The target was the probable small nuclear ribonucleoprotein F of Arabidopsis thaliana, a member of the Sm family of spliceosomal proteins. The site spanned a face of its β-strands, with both hydrophobic and polar side chains, and its acidic C-terminal tail.

Target sequence: MATIPVNPKPFLNNLTGKTVIVKLKWGMEYKGFLASVDSYMNLQLGNTEEYIDGQLTGNLGEILIRCNNVLYVRGVPEDEELEDADQD

Starting antibody Fv: VH: QVQLVQSGAEVKKPGASVKVSCKASGYTITRRSIHWVRQAPGQGLEWMGYIYPYNGNTKYNEKFKGKATMTSDTSASTAYMELSSLRSDDTAVYYCARGHRGNQLLLGYWGQGTTVTVSS VL: DIVMTQSPSTLSASVGDRVTITCKASQSILSLLAWYQQKPGKAPKLLISDASTLQSGVPSRFSGSGSGTEFTLTISSLQPDDFATYFCQQGYGLTGTFGQGTKLEIK

Predicted structure:
Amino acid sequence: MATIPVNPKPFLNNLTGKTVIVKLKWGMEYKGFLASVDSYMNLQLGNTEEYIDGQLTGNLGEILIRCNNVLYVRGVPEDEELEDADQD
Amino acid sequence: QVQLVQSGAEVKKPGASVKVSCKASGYTITRRSIHWVRQAPGQGLEWMGYIYPYNGNTKYNEKFKGKATMTSDTSASTAYMELSSLRSDDTAVYYCARGHRGNQLLLGYWGQGTTVTVSS
Amino acid sequence: DIVMTQSPSTLSASVGDRVTITCKASQSILSLLAWYQQKPGKAPKLLISDASTLQSGVPSRFSGSGSGTEFTLTISSLQPDDFATYFCQQGYGLTGTFGQGTKLEIK
């Protein structure tokens, strides 16, 4: 999973509003909700946490990630699981 | 069952402050943002901002910066919103609401509201 | 800033009518829009998330549609319990802006 899809905008639009993990080419991971995606595929995240080697290393709040730094973006399945009788 | 229970009605004089509480139950408070929404008498809903209790991150509607302060106490499963330097036009019902499971900016669960009345 | 504009501000209708309320965003918000119902003295209730997803316990006569900048809430056959104020809310970006509301009144 080393490349972004040929037409990534529909993929990223489908993730907008949801919790994602953004892996950077440099090894850092950012977990937050994908707030918006601009026309250059730059990603705005909210409630963002930084992880290095699986360990929480920072609480960043809102950040902008330039598309050229992104290795991949994926959804977070645990936000879709029912827990503590959470019924939406 | 997810529930948000807010503190009771408050009557304040101009210049005072008020702190409204929002106690969460039925889920772990650190999992979702808590939003605050204002509704002045006979008016629509105004989004004031949110707090993410996991780390205390906040986002404020620019209109309420300097007026509202949002905090949380995760050990008490409670979010707070404090209004400072109250004026008569701060009279409103204040709601807390939890972000929806699928989209944290949409509001799936609401507290019952807290009426704050500011009169001289 | 994303501005949400609802129309009409007030809608008068009779039981059994099909009613439509519209909400327009000042920029694309994809499908990230919610509809709320609020009765006097009560907290708002989420009816529809993500433009068209009906929430549990909401009667099937409610439906939502739209994407991008224009969205509609439709009640296919109005019931007495449906007279209330309706709000849209955008969920794009880092803010959650509401429309000004539509009051649905009995004719």
């Amino acid at each position: 999973m080393a490349t972004i899809p040929v037409n990534p905008k529909p993929f990223l639009n489908n993730l907008t509003g949801k919790t994602v993990i953004v892996k950077l080419k440099w090894g850092m991971e950012y977990k937050g909700f994908l707030a918006s995606v601009d026309s250059y595929m730059n990603l705005q995240l909210g409630n963002t946490e930084e992880y290095i080697d699986g360990q929480l290393t920072g609480n960043l709040g809102e950040i902008l990630i330039r598309c050229n730094n992104v290795l991949y973006v994926r959804g977070v399945p645990e936000d879709e699981e029912l827990e503590d009788a959470d019924q939406d | 069952q997810v529930q948000l229970v807010q503190s009771g009605a408050e009557v304040k004089k101009p210049g005072a402050s008020v702190k409204v509480s929002c106690k969460a139950s039925g889920y772990t408070i650190t999992r979702r943002s808590i939003h605050w929404v204002r509704q002045a008498p006979g008016q629509g809903l105004e989004w004031m901002g949110y707090i993410y209790p996991y780390n205390g991150n906040t986002k404020y509607n620019e209109k309420f910066k300097g007026k509202a302060t949002m905090t949380s106490d995760t050990s008490a499963s409670t979010a707070y919103m404090e209004l400072s330097s109250l004026r008569s036009d701060d009279t409103a019902v204040y709601y807390c609401a939890r972000g929806h499971r699928g989209n944290q900016l949409l509001l799936g669960y609401w507290g019952q509201g807290t009426t704050v009345t500011v009169s001289s | 800033d994303i501005v949400m504009t609802q129309s009409p501000s007030t809608l008068s209708a009779s039981v059994g009518d099909r009613v439509t309320i519209t909400c327009k965003a000042s920029q694309s918000i994809l499908s990230l829009l919610a509809w709320y119902q609020q009765k006097p003295g009560k907290a708002p209730k989420l009816l529809i998330s993500d433009a068209s997803t009906l929430q549990s316990g909401v009667p099937s006569r409610f439906s939502g549609s739209g994407s991008g900048t224009e969205f509609t809430l439709t009640i296919s056959s109005l019931q007495p319990d449906d007279f209330a104020t309706y709000f849209c809310q955008q969920g794009y970006g880092l803010t959650g802006t509401f429309g000004q509301g539509t009051k649905l009144e009995i004719k």

All structures and effects on binding were computed, not measured, and reflect how a structure prediction model judged the interface. Binder residues carry H: or L: for the heavy or light chain and are numbered sequentially along each; target residues have no prefix.

## Step 1: H:Y54K/H:R101G

In the starting design, H:Tyr54 in CDR-H2 rested against Leu56, while H:Arg101 in CDR-H3 touched Leu82 and made a backbone hydrogen bond to Asp88. The predicted effect of H:Y54K/H:R101G on binding, judged against the start, was neutral.

In a shifted pose, the lysine formed a salt bridge with Glu49 but sat near the like-charged Lys31, and the glycine only grazed the tail. Gains and losses may have cancelled, and neither substitution was kept.

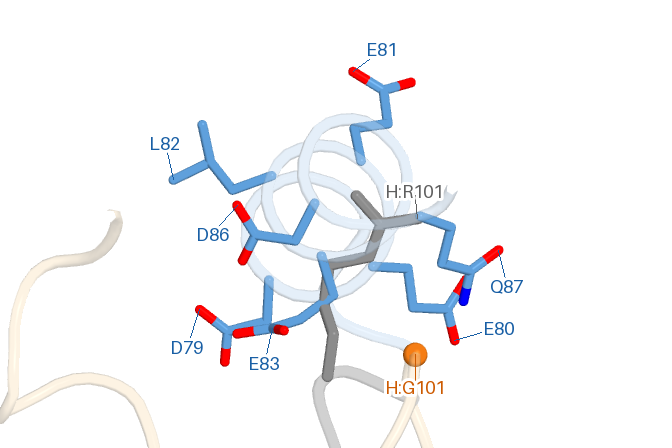
H:R101G beside target residues Asp79 to Glu83, with the old side chain gray, the new one orange and the target blue. Only one of the repeated predictions is pictured each time, with dashes for its possible hydrogen bonds; only those that persist from model to model count as bonds in the text.

## Step 2: H:Q104E/L:Y92H

H:Gln104 in CDR-H3 lightly brushed Thr19, Phe33 and Asn47; L:Tyr92 in CDR-L3 lay against Thr16 and Ser36 and hydrogen-bonded to the Val37 backbone. With both substitutions, the variant was expected to roughly equal the start.

The glutamate packed against Phe33, while the histidine retained only Ser36. This apparently even trade was not carried forward.

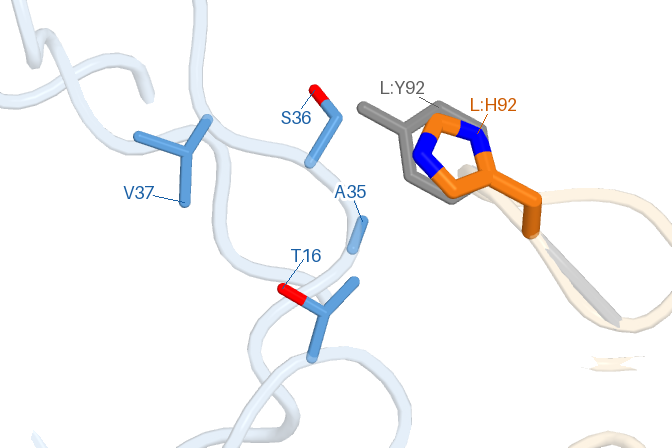
L:Y92H with target residues Thr16, Ala35, Ser36 and Val37.

## Step 3: H:Y54N/L:L94P

H:Tyr54 touched Leu56, and L:Leu94 in CDR-L3 covered Phe33, Ala35, Gln44 and Glu62. Much weaker binding was computed for this pair.

No reliable pose emerged. Proline may have distorted CDR-L3 and removed the leucine's packing, though its effect could not be separated from the asparagine's.

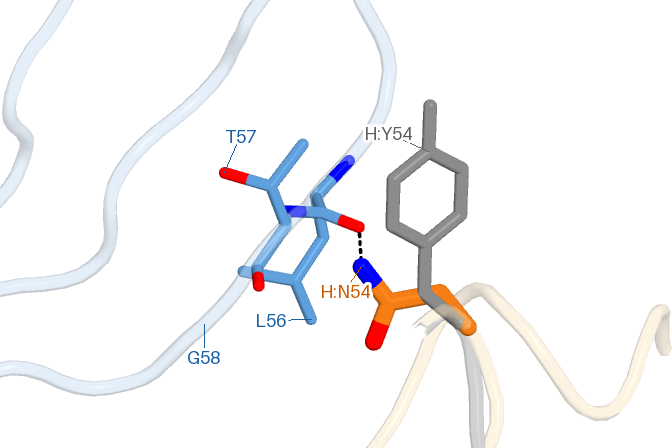
H:Y54N near target residues Leu56 to Gly58, with the old binder laid onto the new pose.

## Step 4: L:Y92F/L:G93R

L:Tyr92 hydrogen-bonded to Val37, and its neighbor L:Gly93 paired backbone to backbone with Ala35. The modelled effect of replacing both was strongly negative.

The binder could not be placed with confidence. Phenylalanine lacks the tyrosine hydroxyl, and arginine may have been too bulky for so close a backbone approach.

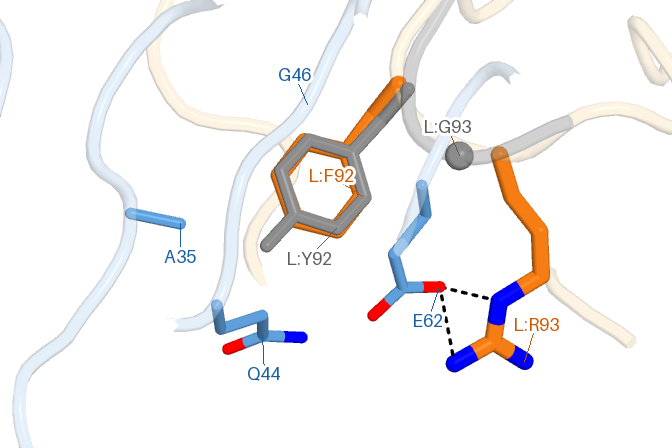
L:Y92F/L:G93R near target residues Ala35, Gln44 and Glu62, with the old binder overlaid on the new pose.

## Step 5: H:R101P/H:Q104P/H:L105R

Within CDR-H3, H:Arg101 held Leu82 and Asp88, H:Gln104 skimmed the strands, and H:Leu105 leaned on Phe33. The variant's predicted grip loosened sharply.

Its pose was uncertain. Two prolines may have overconstrained the loop, or a charged arginine may have been a poor partner for Phe33.

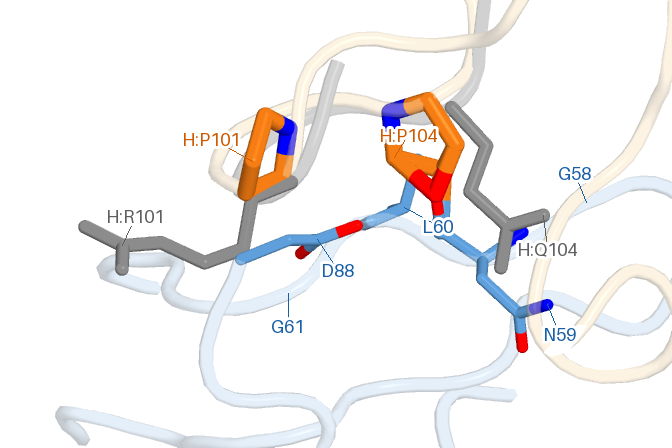
H:R101P/H:Q104P near target residues Gly58 to Gly61 and Asp88, with the old binder overlaid on the new pose.

## Step 6: H:G102E/L:Y92L

H:Gly102 in CDR-H3 just reached Gly17 and Lys18, while L:Tyr92 contacted Thr16, Ser36 and Val37. The modelled interface was likely about as good as that of the start, which remained the best design so far.

Leucine kept the Ser36 contact, and the glutamate lay near the like-charged Glu78. New tail contacts from CDR-H1 may have offset the costs.

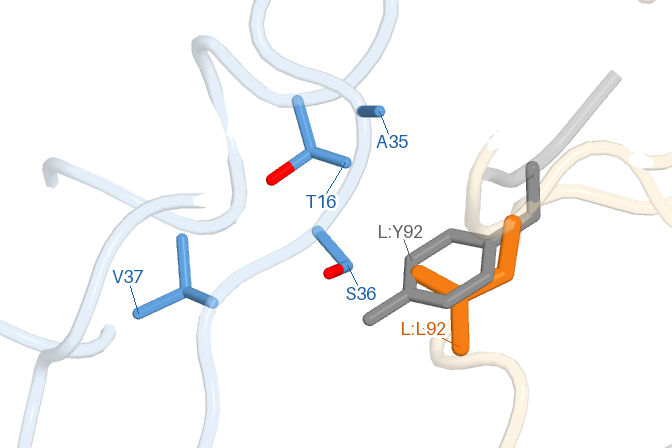
L:Y92L with target residues Thr16, Ala35, Ser36 and Val37.

## Step 7: H:H100Y/L:L94S

H:His100 in CDR-H3 sat against Asp88, and L:Leu94 covered the patch around Phe33 and Ala35. Judged against the best design so far, the predicted effect was neutral, and the pair was dropped.

The binder took a different pose, with the tyrosine against Leu82 and Glu83 and hydrogen-bonded to the latter's backbone. The serine hardly met the target, so the new arrangement may have masked the loss of leucine's packing.

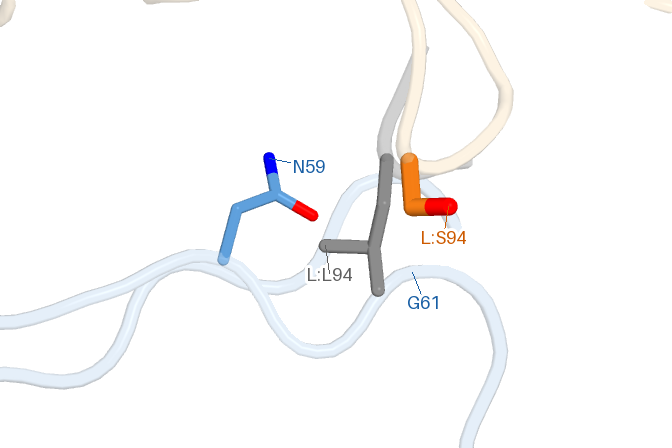
L:L94S near target residues Asn59 and Gly61, with the old binder overlaid on the new pose.

## Step 8: H:H100R/L:L30Y/L:Y92L

H:His100 touched Asp88, L:Leu30 in CDR-L1 lay on Asn13 and Thr16, and L:Tyr92 also met Thr16. Given these substitutions, the variant was expected to fall far short of the best design so far.

There was no trustworthy pose to explain this. Because L:Y92L had been tolerated in step 6, suspicion fell on the other two substitutions or on the combination.

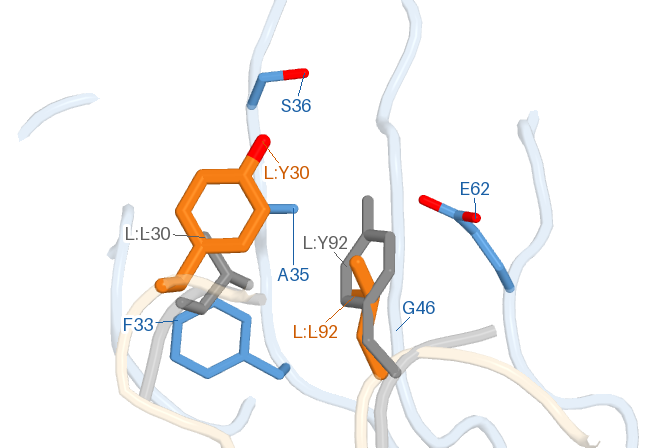
L:Y92L/L:L30Y near target residues Phe33, Ala35 and Ser36, with the old binder overlaid on the new pose.

## Step 9: H:G102D/L:L30E

H:Gly102 grazed Gly17 and Lys18, and L:Leu30 packed against Asn13 and Thr16. Weaker binding was computed for the pair.

The pose was unresolved, but two added negative charges plausibly suited this acidic site poorly. The start was still the best design so far.

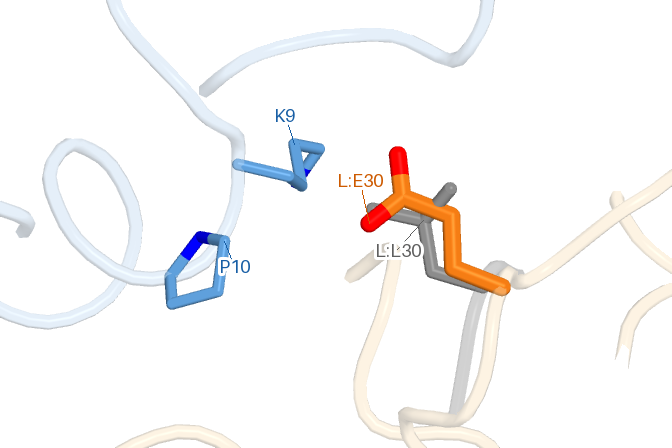
L:L30E near target residues Lys9 and Pro10, with the old binder overlaid on the new pose.

## Step 10: H:R101P/L:L94F

H:Arg101 reached Leu82 and Asp88, while L:Leu94 lay over Phe33, Ala35, Gln44 and Glu62. The predicted effect on binding was positive, and both substitutions were carried forward.

Phenylalanine kept the leucine's partners and added Leu45 and Gly46, proline settled against Glu81, and CDR-H2 gained hydrogen bonds to Asn47. The broad ring probably covered the strands more fully, and proline may have steadied CDR-H3, but neither was tested alone.

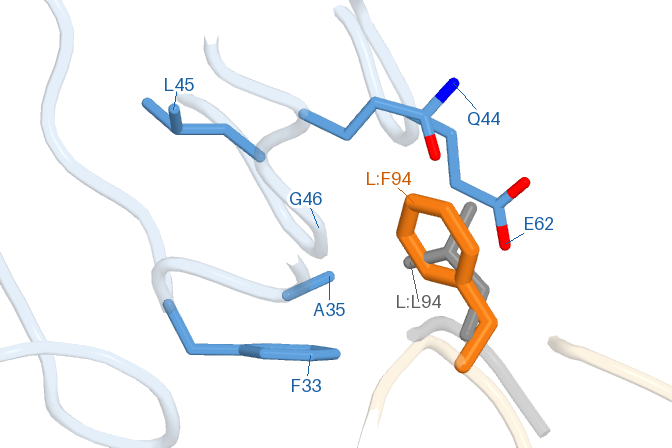
L:L94F with target residues Phe33, Ala35, Gln44 to Gly46 and Glu62.

## Step 11: H:P101G/L:L32F

H:Pro101 now touched Glu81, and L:Leu32 in CDR-L1 rested on Thr16. With both replaced, the modelled grip loosened greatly, and the variant was discarded.

No dependable pose was found. Glycine may have made CDR-H3 too flexible in this background, or the larger ring may have crowded Thr16.

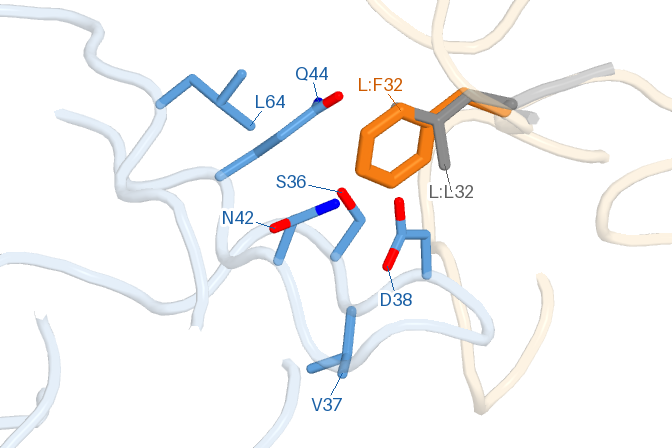
L:L32F near target residues Ser36 to Asp38 and Gln44, with the old binder overlaid on the new pose.

## Step 12: H:Y54K/H:Q104V

H:Tyr54 hydrogen-bonded to Asn47 and lay against Glu49, while H:Gln104 only brushed Gly17 and Thr19. The predicted interface was likely far better than that of the best design so far, and both substitutions were kept.

Lysine formed a salt bridge with Glu49. Valine packed against Phe33 and paired its backbone with Gly17, perhaps helped by its preference for extended conformations. H:Y54K had been part of a neutral pair in step 1, so any benefit from it may have depended on the accompanying changes.

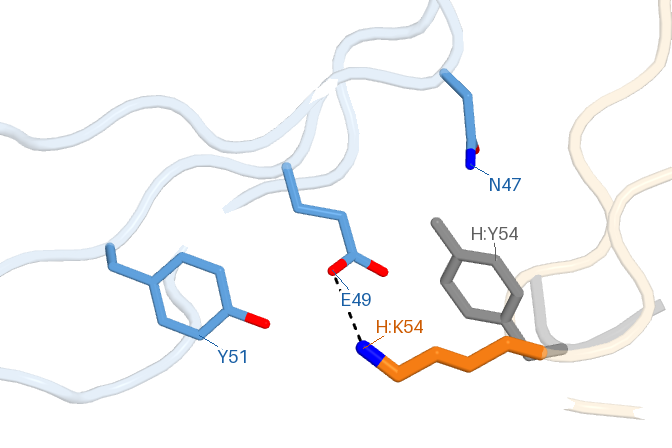
H:Y54K with target residues Asn47, Glu49 and Tyr51.

## Step 13: H:K59R/H:R98H/L:Q55R

H:Lys59 in CDR-H2 formed a salt bridge with Glu62, as did H:Arg98 in CDR-H3 with Asp88; L:Gln55 in CDR-L2 had no stable partner. The variant was expected to surpass the best design so far, and replaced it.

H:Arg59 preserved the Glu62 bridge, H:His98 made no lasting contact, and L:Arg55 grazed Gln87 and Asp88. Elsewhere, H:Arg31 and H:Arg32 gained hydrogen bonds to the tail's backbone. A better-seated tail might explain the gain, which could not be assigned to one substitution.

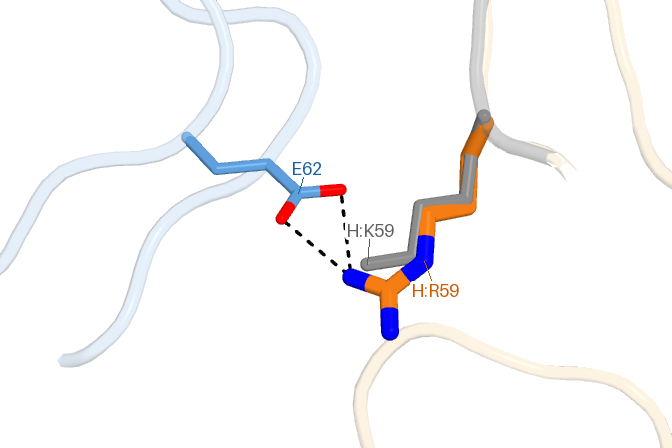
H:K59R with target residue Glu62.

## Step 14: H:V104Q/L:L30Y/L:F94L

H:Val104 and L:Phe94 both touched Phe33, and L:Leu30 contacted Asn13 and Thr16. Far weaker binding was computed for this set, which was not kept.

Glutamine retained the Gly17 backbone bond and added a hydrogen bond to Thr19, but left Phe33. Leucine gave up Leu45 and Gly46, and tyrosine lost Thr16. The reduced packing probably outweighed the new polar contact.

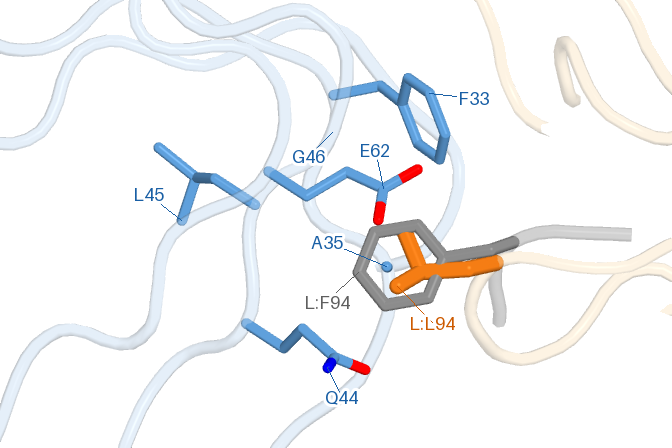
L:F94L with target residues Phe33, Ala35, Gln44 to Gly46 and Glu62.

## Step 15: H:G26R/H:L105V

H:Gly26 in CDR-H1 scarcely reached Glu83, while H:Leu105 lay against Phe33. The predicted effect on binding was strongly negative, and the pair was dropped.

Neither new residue held a steady contact, and the salt bridges from H:Lys54 to Glu49 and H:Arg31 to Glu83 disappeared. Valine may have been too short to reach Phe33, and arginine may have disturbed CDR-H1.

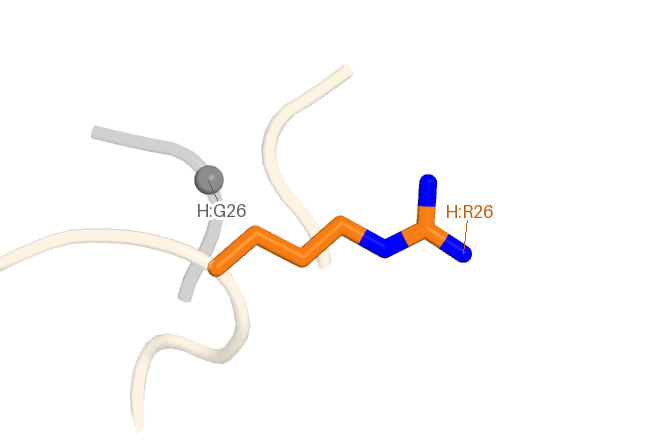
H:G26R with the old binder overlaid on the new pose and no target residue close enough to draw.

## Step 16: H:P101L/H:Y109N

H:Pro101 rested on Glu80 and Leu82, while H:Tyr109 in CDR-H3 no longer had a stable contact. The modelled interface was likely on a par with that of the best design so far, which stayed in place.

Leucine spread across Glu78 to Glu80 and Glu83, and asparagine skimmed the tail. H:Arg31 lost its bonds to Glu81 and Glu83, suggesting that tail contacts had merely been exchanged.

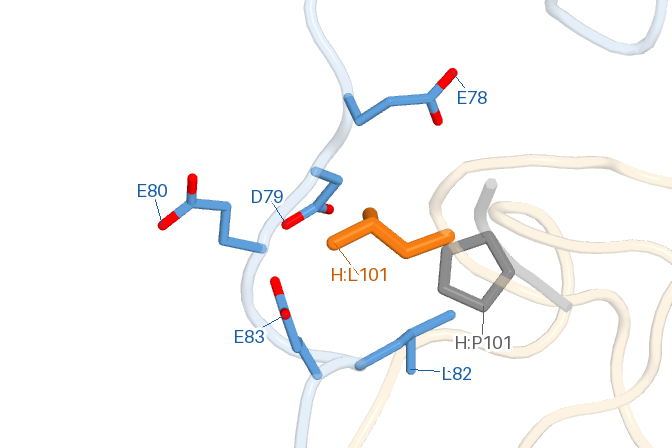
H:P101L with target residues Glu78 to Glu80, Leu82 and Glu83.

## The final design and what the target favored

The best design overall came from step 13 and was predicted to bind far better than the start, with a confidently modelled interface. It carried H:Y54K/H:K59R/H:R98H/H:R101P/H:Q104V and L:Q55R/L:L94F.

Final sequence: VH: QVQLVQSGAEVKKPGASVKVSCKASGYTITRRSIHWVRQAPGQGLEWMGYIYPKNGNTRYNEKFKGKATMTSDTSASTAYMELSSLRSDDTAVYYCAHGHPGNVLLLGYWGQGTTVTVSS VL: DIVMTQSPSTLSASVGDRVTITCKASQSILSLLAWYQQKPGKAPKLLISDASTLRSGVPSRFSGSGSGTEFTLTISSLQPDDFATYFCQQGYGFTGTFGQGTKLEIK

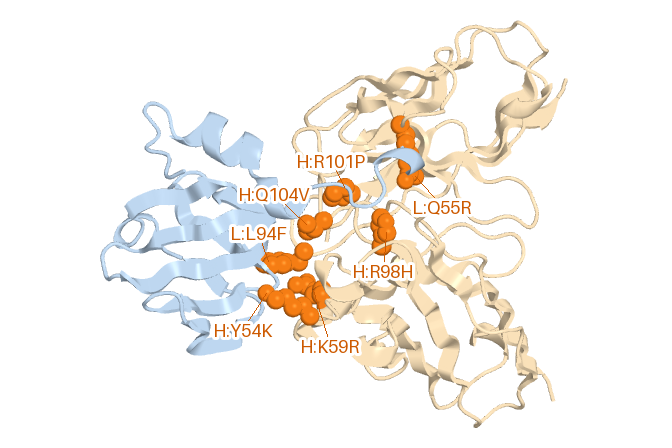
The final complex, with the target pale blue, the binder pale orange and the side chains that differ from the start as orange spheres.

The predictions favored hydrophobic cover around Phe33, with an aromatic L:Phe94, a branched H:Val104 and the reach of H:Leu105. Backbone hydrogen bonds from L:Gly93 to Ala35 and H:Val104 to Gly17 flanked this patch, while L:Leu30 and L:Leu32 covered Thr16.

They also favored positive charges with specific partners: H:Lys54 with Glu49, H:Arg59 with Glu62 and H:Arg31 with Glu83. The polar H:Asn55 and H:Asn57 bonded to Asn47. Against the tail, H:Pro101 could give way to leucine, and L:Tyr92 had tolerated histidine or leucine in the starting design.

Although substitutions were always tested in groups, the predictions argued against reducing the packing around Phe33, placing aromatics at the CDR-L1 leucines, enlarging L:Gly93, putting proline at L:94 or H:104, or adding several acidic residues. Extra positive charge was not enough by itself, even against this acidic site.